# A nanobody against a Lacticaseibacillus bacteriocin immunity protein

Target, the bacteriocin immunity protein: MAVDEKQALIAKMLKLQHLFEPQTDEISQEVVVKIKQVVDRLAKKRIQGANIEPEVHPVSIFIRDRMLDHHYQITAEQRDALFDMEEAAQEIAKKFFISFPGISGPL

Starting nanobody (both chains are numbered sequentially): QVQLVESGGGLVQAGGSLRLSCAASGSVSSINVMGWYRQAPGKERELVAAIILVSGLTYYADSVKGRFTISRDNAKNTVYLQMNSLKPEDTAVYYCAARVRDTDATYWGQGTQVTVSS

Here is the predicted structure of the unmutated complex.
Amino acid sequence: MAVDEKQALIAKMLKLQHLFEPQTDEISQEVVVKIKQVVDRLAKKRIQGANIEPEVHPVSIFIRDRMLDHHYQITAEQRDALFDMEEAAQEIAKKFFISFPGISGPL
Amino acid sequence: QVQLVESGGGLVQAGGSLRLSCAASGSVSSINVMGWYRQAPGKERELVAAIILVSGLTYYADSVKGRFTISRDNAKNTVYLQMNSLKPEDTAVYYCAARVRDTDATYWGQGTQVTVSS
Repeated sequence: MAVDEKQALIAKMLKLQHLFEPQTDEISQEVVVKIKQVVDRLAKKRIQGANIEPEVHPVSIFIRDRMLDHHYQITAEQRDALFDMEEAAQEIAKKFFISFPGISGPL
Repeated sequence: QVQLVESGGGLVQAGGSLRLSCAASGSVSSINVMGWYRQAPGKERELVAAIILVSGLTYYADSVKGRFTISRDNAKNTVYLQMNSLKPEDTAVYYCAARVRDTDATYWGQGTQVTVSS
């Protein structure tokens, strides 16, 4: 159901969180903390449309930067869940762009 | 209130390149999305490319993917559209648009003509 896209995104974020929770290293635990904080913010009613992807983006950047700069390894399952979260957030943003009200502009 | 001024349009041969600029002024801190639309004579205005200013996430119409690049310079409150491999079908008036956070208001520039000759 299109009206539940934010809730579907939250479900994907919780799946990603669950995949990191068993790992006790500092980076994995910080991933869990960041995901929890973003899920809490997304639950707020003012976070809609074009404001959703910017809340999710920092989680992606944190994980990807650690993979590049700190030799952080993630499992294939964690990688797939990361892609699913990113795709869901981007699809919400894309639908906002497509419905962007430009057809009735001042010209 | 937000004012948008486009520049960089002109006449170019097919296969050529142009770079459009859109400078924003006024209440610029409230803008969350900027984009480029185009309208050819007798056709509907269409979204070409857009960018979320905070994250840098971009959108492109299928017809321009791989050829056009939207980018931003936050220090100048300016977005750019780099148009490469231009085709006669790209001939249109290009309009900069901005959407302000917390409203549905869209602000438009005056438009800049792009003409691609074969």

All structures and effects on binding described here are computed, reflecting how a structure prediction model judges the interface, and none is measured.

## The CDR2 loop and CDR3 position 106

The L57F mutant, in CDR2, is disfavored by the calculation relative to the starting nanobody, which serves as the reference. Neither can be placed reliably on the target, so no contact explains the response to an aromatic ring.

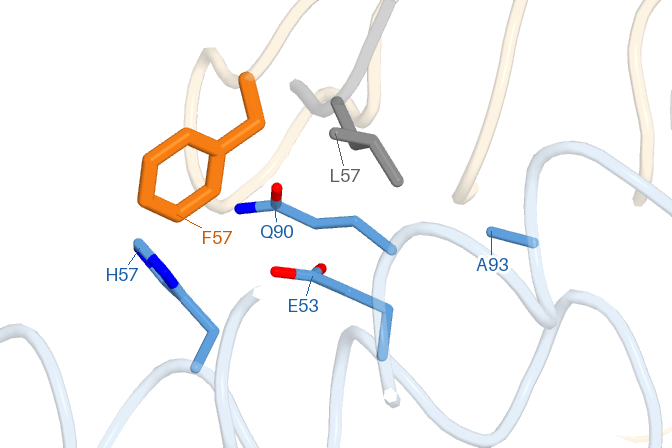
L57F near target Glu53, His57, Gln90 and Ala93, with the old side chain gray, the new one orange and target residues blue. Throughout, dashed lines are the polar contacts of just the one model drawn; the text counts only contacts that most of the models share.

V54I+T106V gives a predicted loss. It lengthens a CDR2 side chain and replaces a CDR3 hydroxyl with a methyl group. The binding mode stays uncertain, and the two effects cannot be separated.

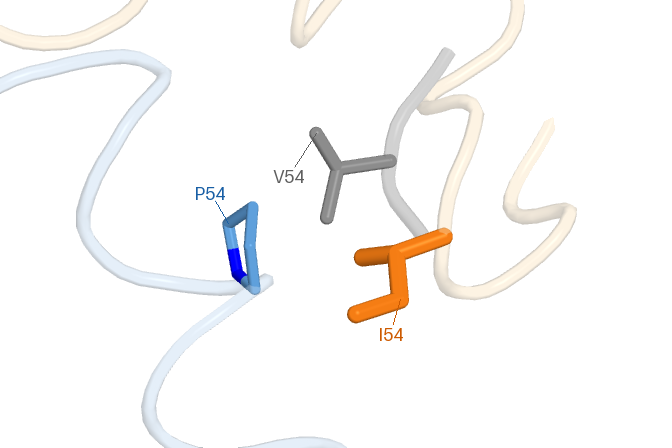
V54I beside target Pro54.

S55Y is disfavored. A bulky phenol replaces a small CDR2 serine, again without a dependable model of the complex.

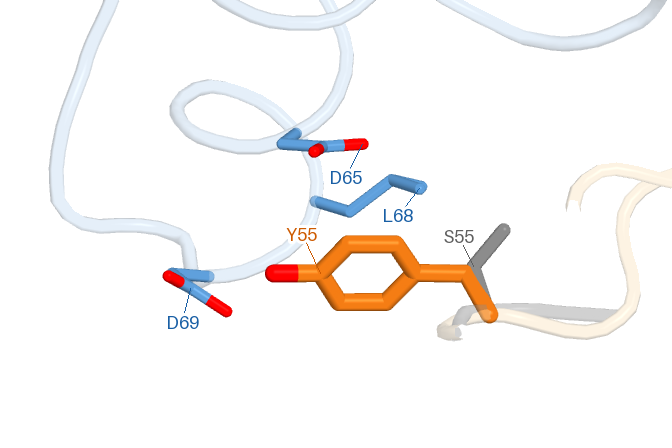
S55Y with target Asp65, Leu68 and Asp69, the old binder laid onto the new pose.

For I52M+S55A, the calculation returns a loss. A flexible methionine and the removal of a hydroxyl leave the placement of CDR2 unresolved.

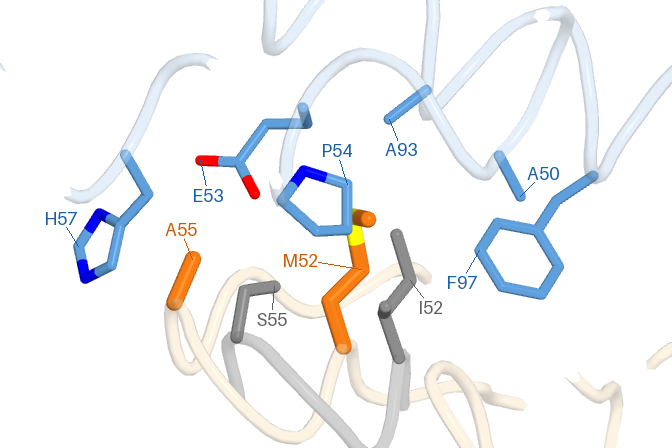
I52M+S55A among target Ala50, Glu53, Pro54, His57, Ala93 and Phe97.

I52L, which only moves a side-chain branch, is also disfavored. There are no trustworthy contacts to interpret, and the starting sequence remains the reference.

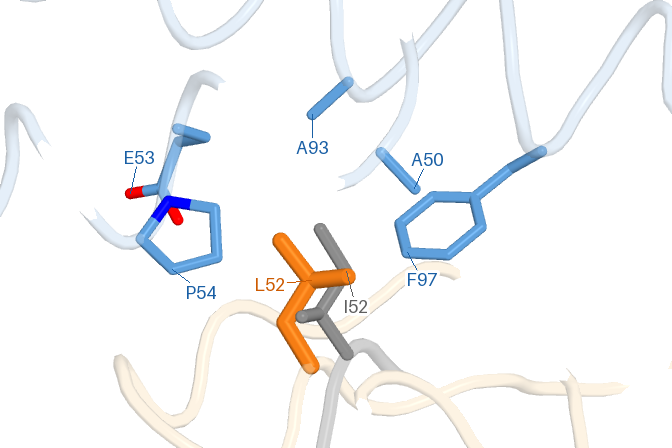
I52L with target Ala50, Glu53, Pro54, Ala93 and Phe97.

## CDR3, CDR1 and CDR2 position 59

R99L, in CDR3, brings a large predicted gain and becomes the reference. The nanobody now adopts a well-defined position, with Leu99 against the target's Ala50, Asn51 and Phe96. This largely nonpolar patch probably suits a compact hydrocarbon better than arginine, whose charge is costly to bury.

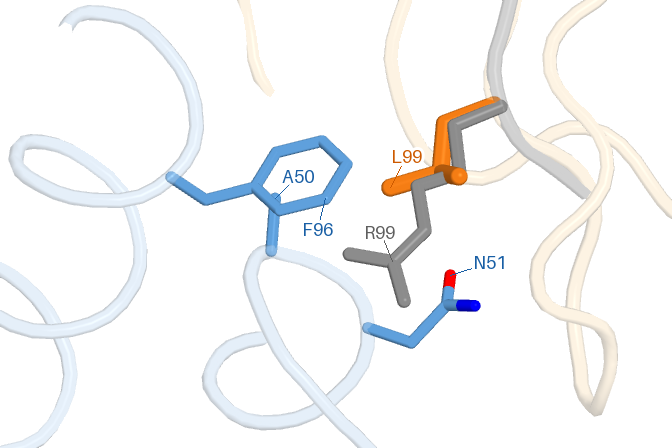
R99L with target Ala50, Asn51 and Phe96, the old binder laid onto the new pose.

The calculation strongly disfavors N32W. In the reference, CDR1's Asn32 hydrogen-bonds to target Asn51 and rests on target Pro54, whereas the mutant has no reliable placement. The indole may be too large for the site and unable to reproduce the amide's bond.

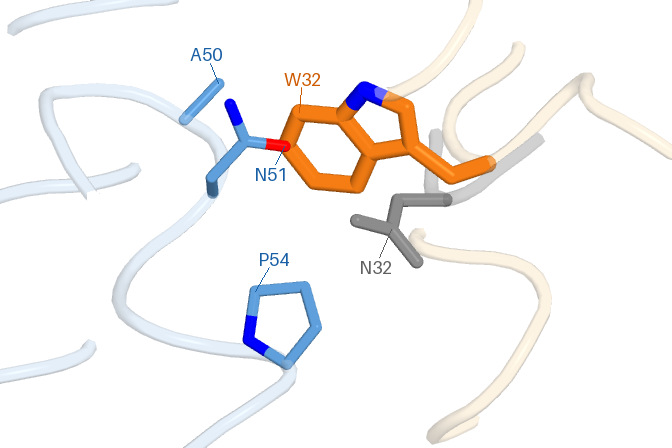
N32W near target Ala50, Asn51 and Pro54.

N32D+Y59A produces a large predicted loss, and the binding mode again becomes uncertain. Aspartate puts a charge where a neutral amide met target Asn51. Alanine removes the CDR2 tyrosine that hydrogen-bonds to the backbone of target Gln90 and lies across Ala93, Lys94 and Phe97. Either mutation could be responsible.

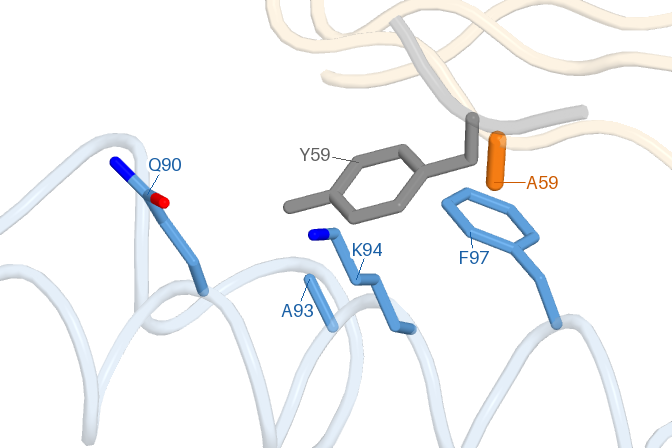
Y59A with target Gln90, Ala93, Lys94 and Phe97.

T106V is favored and joins R99L in the reference. Both threonine and valine touch target Phe100, but valine offers the ring a wholly nonpolar surface of similar shape, a plausible source of the gain. Elsewhere, binder Tyr37 now reaches target Pro101, and binder Ile52 reaches target Phe97. The earlier loss with T106V came alongside V54I, in a nanobody that still had Arg99.

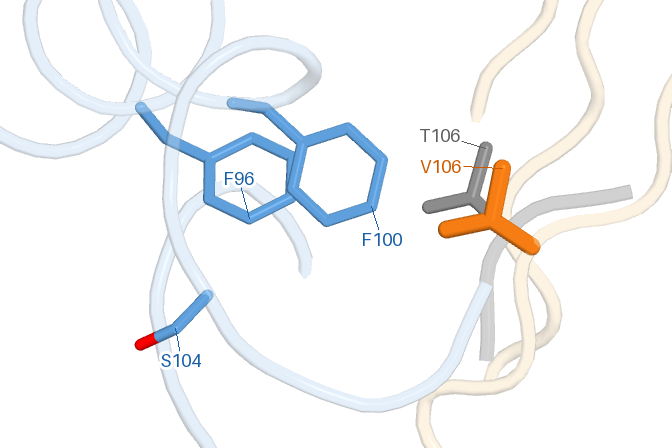
T106V with target Phe96, Phe100 and Ser104.

## The helical face from Gln90 to Phe100

On this reference, L57F is essentially neutral in the calculation and is not kept. Phenylalanine touches target Gln90 as leucine does. Binder Tyr59 picks up target Ile98 but gives up Ala93 and its hydrogen bond to the Gln90 backbone, changes that may offset each other.

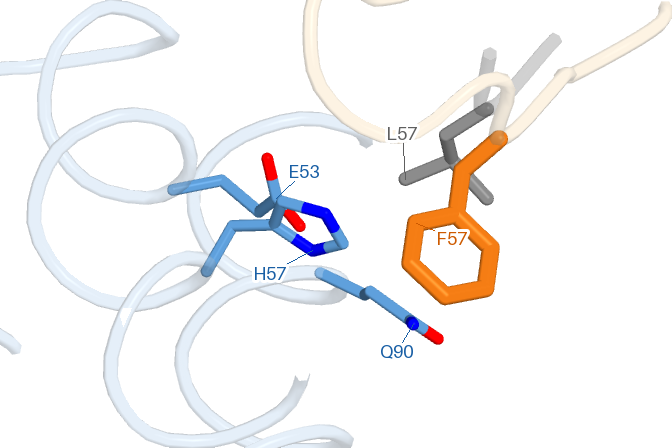
L57F near target Glu53, His57 and Gln90.

L99F leads to a predicted loss. The ring retains the target's Ala50 and Phe96 and adds Phe97 and Phe100, but leaves Asn51. Reaching more aromatic neighbors is not enough here, perhaps because leucine's shape fits the space beside Asn51 better.

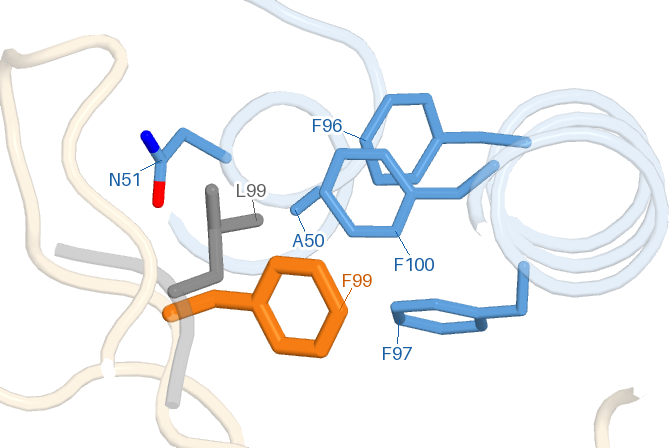
L99F among target Ala50, Asn51, Phe96, Phe97 and Phe100.

Y59D is strongly disfavored. Of the tyrosine's partners on the target, aspartate keeps only Phe97, losing Ala93, Lys94 and the bond to the Gln90 backbone. Binder Leu99 also trades target Phe96 for Phe100. The short carboxylate seems to leave this stretch of helix poorly covered.

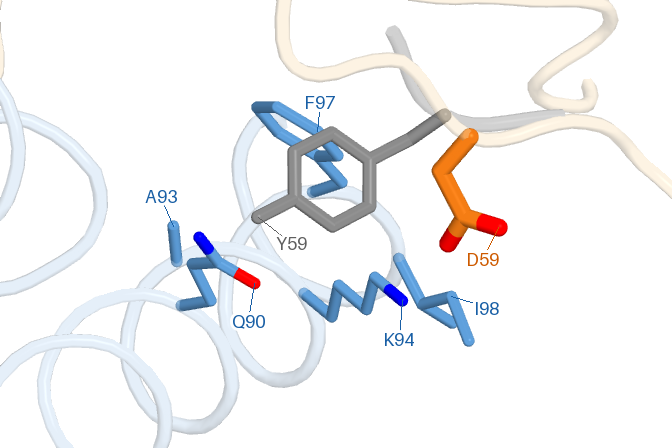
Y59D with target Gln90, Ala93, Lys94, Phe97 and Ile98.

With Y59W, the calculation predicts a loss. Tryptophan lies against target Phe97 and Ile98, away from Gln90, Ala93 and Lys94. Binder Tyr37 loses its hydrogen bond to the Phe97 backbone and its contact with target Pro101, and binder Ile52 parts from Phe97. The larger ring may be disturbing the fit well beyond its own site.

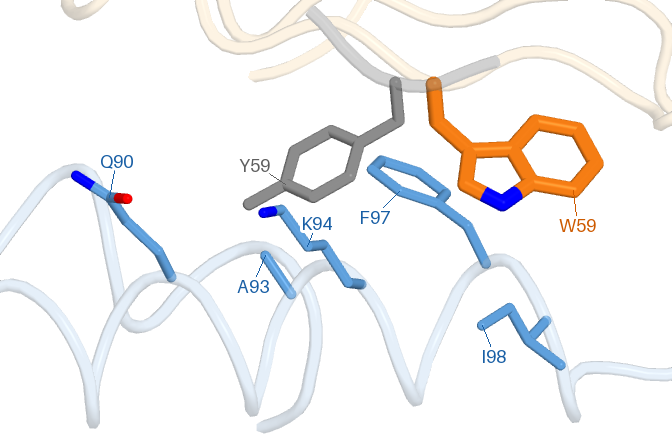
Y59W with target Gln90, Ala93, Lys94, Phe97 and Ile98.

L57F+Y59D is a predicted gain, and both mutations enter the reference. Phe57 contacts target Lys94 as well as Gln90, while Asp59 meets Lys94 and Phe97 without tyrosine's backbone bond. Neither mutation is favored alone on the same reference, so the benefit belongs to the pair. One reading is that the shorter residue at 59 lets the ring at 57 take over covering the helix. Lysine's positive charge may also accommodate the aspartate, although no salt bridge is modelled.

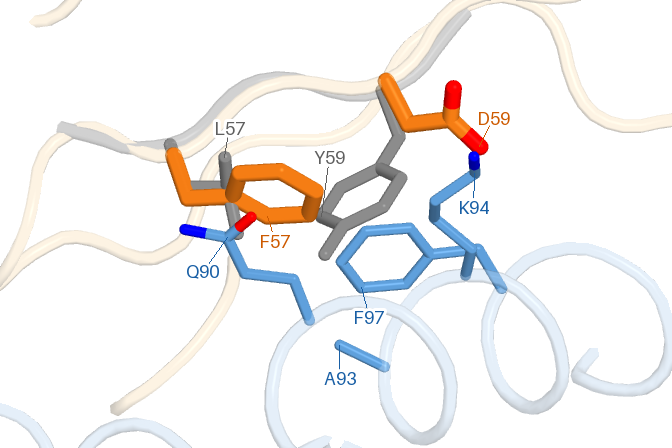
L57F+Y59D with target Gln90, Ala93, Lys94 and Phe97.

## The surface from Arg46 to His57 and its neighbors

F57Y+D104N is strongly disfavored by the calculation. Tyr57 keeps target Gln90 but loses Lys94. In CDR3, Asp104 forms a salt bridge with target Arg46 and a hydrogen bond to Gln48; neutral Asn104 instead bonds to the Arg46 backbone and to Asn51, merely touching Gln48. Losing the charge pair is a plausible cost, but it cannot be separated from the change at 57.

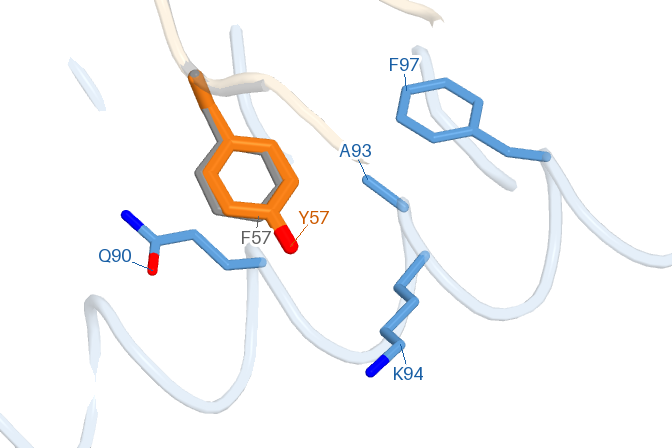
F57Y with target Gln90, Ala93, Lys94 and Phe97.

A large predicted loss follows A50E+S55Y, which has no dependable binding mode. In the reference, binder Ala50 sits against target Phe97, and binder Ser55 hydrogen-bonds to target Glu53 and touches His57. Glutamate may force a charge against an aromatic ring, and tyrosine may overfill a small polar site. Their separate contributions are unknown.

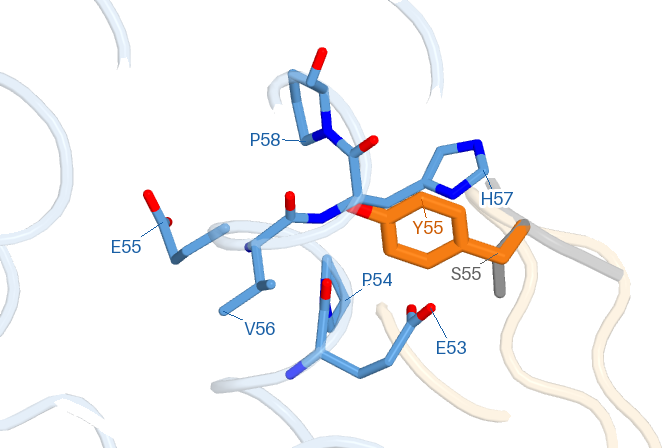
S55Y laid onto the earlier design's pose, with target Glu53, Pro54, Glu55, Val56, His57 and Pro58.

L99S incurs a large predicted loss. Leucine by now spans the target's Ala50, Asn51, Phe96 and Phe100, whereas serine reaches only the phenylalanines. Binder Phe57 gains target Ala93, but binder Asn32 leaves target Pro54, and the backbone of binder Val100 loses its hydrogen bond to target Asn51. Leucine therefore appears both to fill the patch and to steady the neighboring loops.

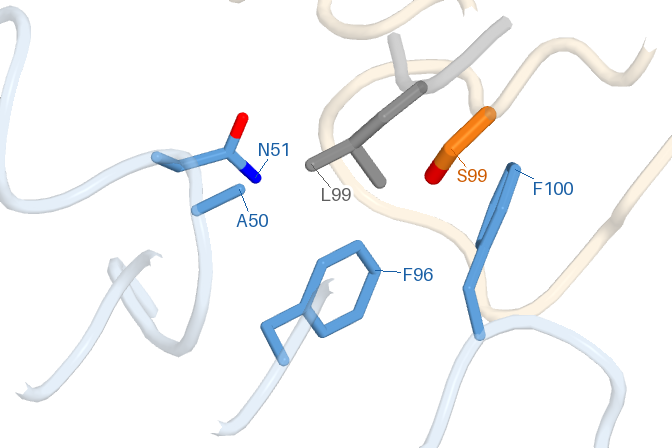
L99S with target Ala50, Asn51, Phe96 and Phe100.

## The complete interface

The best design overall is L57F+Y59D+R99L+T106V, with a confidently modelled interface and a large predicted gain over the start.

Final nanobody: QVQLVESGGGLVQAGGSLRLSCAASGSVSSINVMGWYRQAPGKERELVAAIILVSGFTDYADSVKGRFTISRDNAKNTVYLQMNSLKPEDTAVYYCAALVRDTDAVYWGQGTQVTVSS

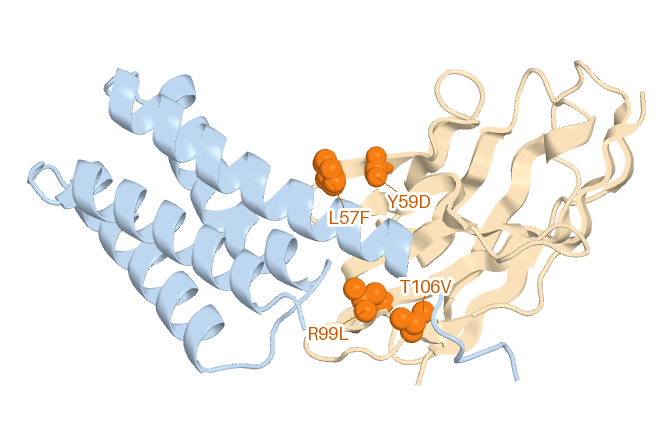
The final complex, with the target pale blue, the binder pale orange and side chains that differ from the start as orange spheres.

The predictions favor nonpolar coverage of the target's Phe96, Phe97 and Phe100. Binder position 99 gives the clearest lesson: a medium-sized aliphatic leucine is preferred to charged arginine, small serine or bulkier phenylalanine. Valine is preferred to threonine at 106, beside target Phe100. In the model, binder Val33, Leu47, Ala50 and Ile52 surround target Phe97, while framework Tyr37 and Trp108 cover target Phe100 and Pro101, though these roles are not isolated by mutation on a well-placed binder.

Around that core, the predictions favor keeping compact polar partners: binder Asn32 for target Asn51, Ser55 for target Glu53, and Asp104 for target Arg46 and Gln48. The evidence for the last two comes from double mutants. Target Asn51 also bonds to the CDR3 backbone at Val100 and Thr103.

Against target Gln90 and Lys94, binder positions 57 and 59 are best chosen together, with phenylalanine and aspartate the favored pair. The calculations argue against aspartate at 59 while 57 is leucine, against tryptophan at 32 or 59 and, less certainly, against a charge at 50 or bulk at 55.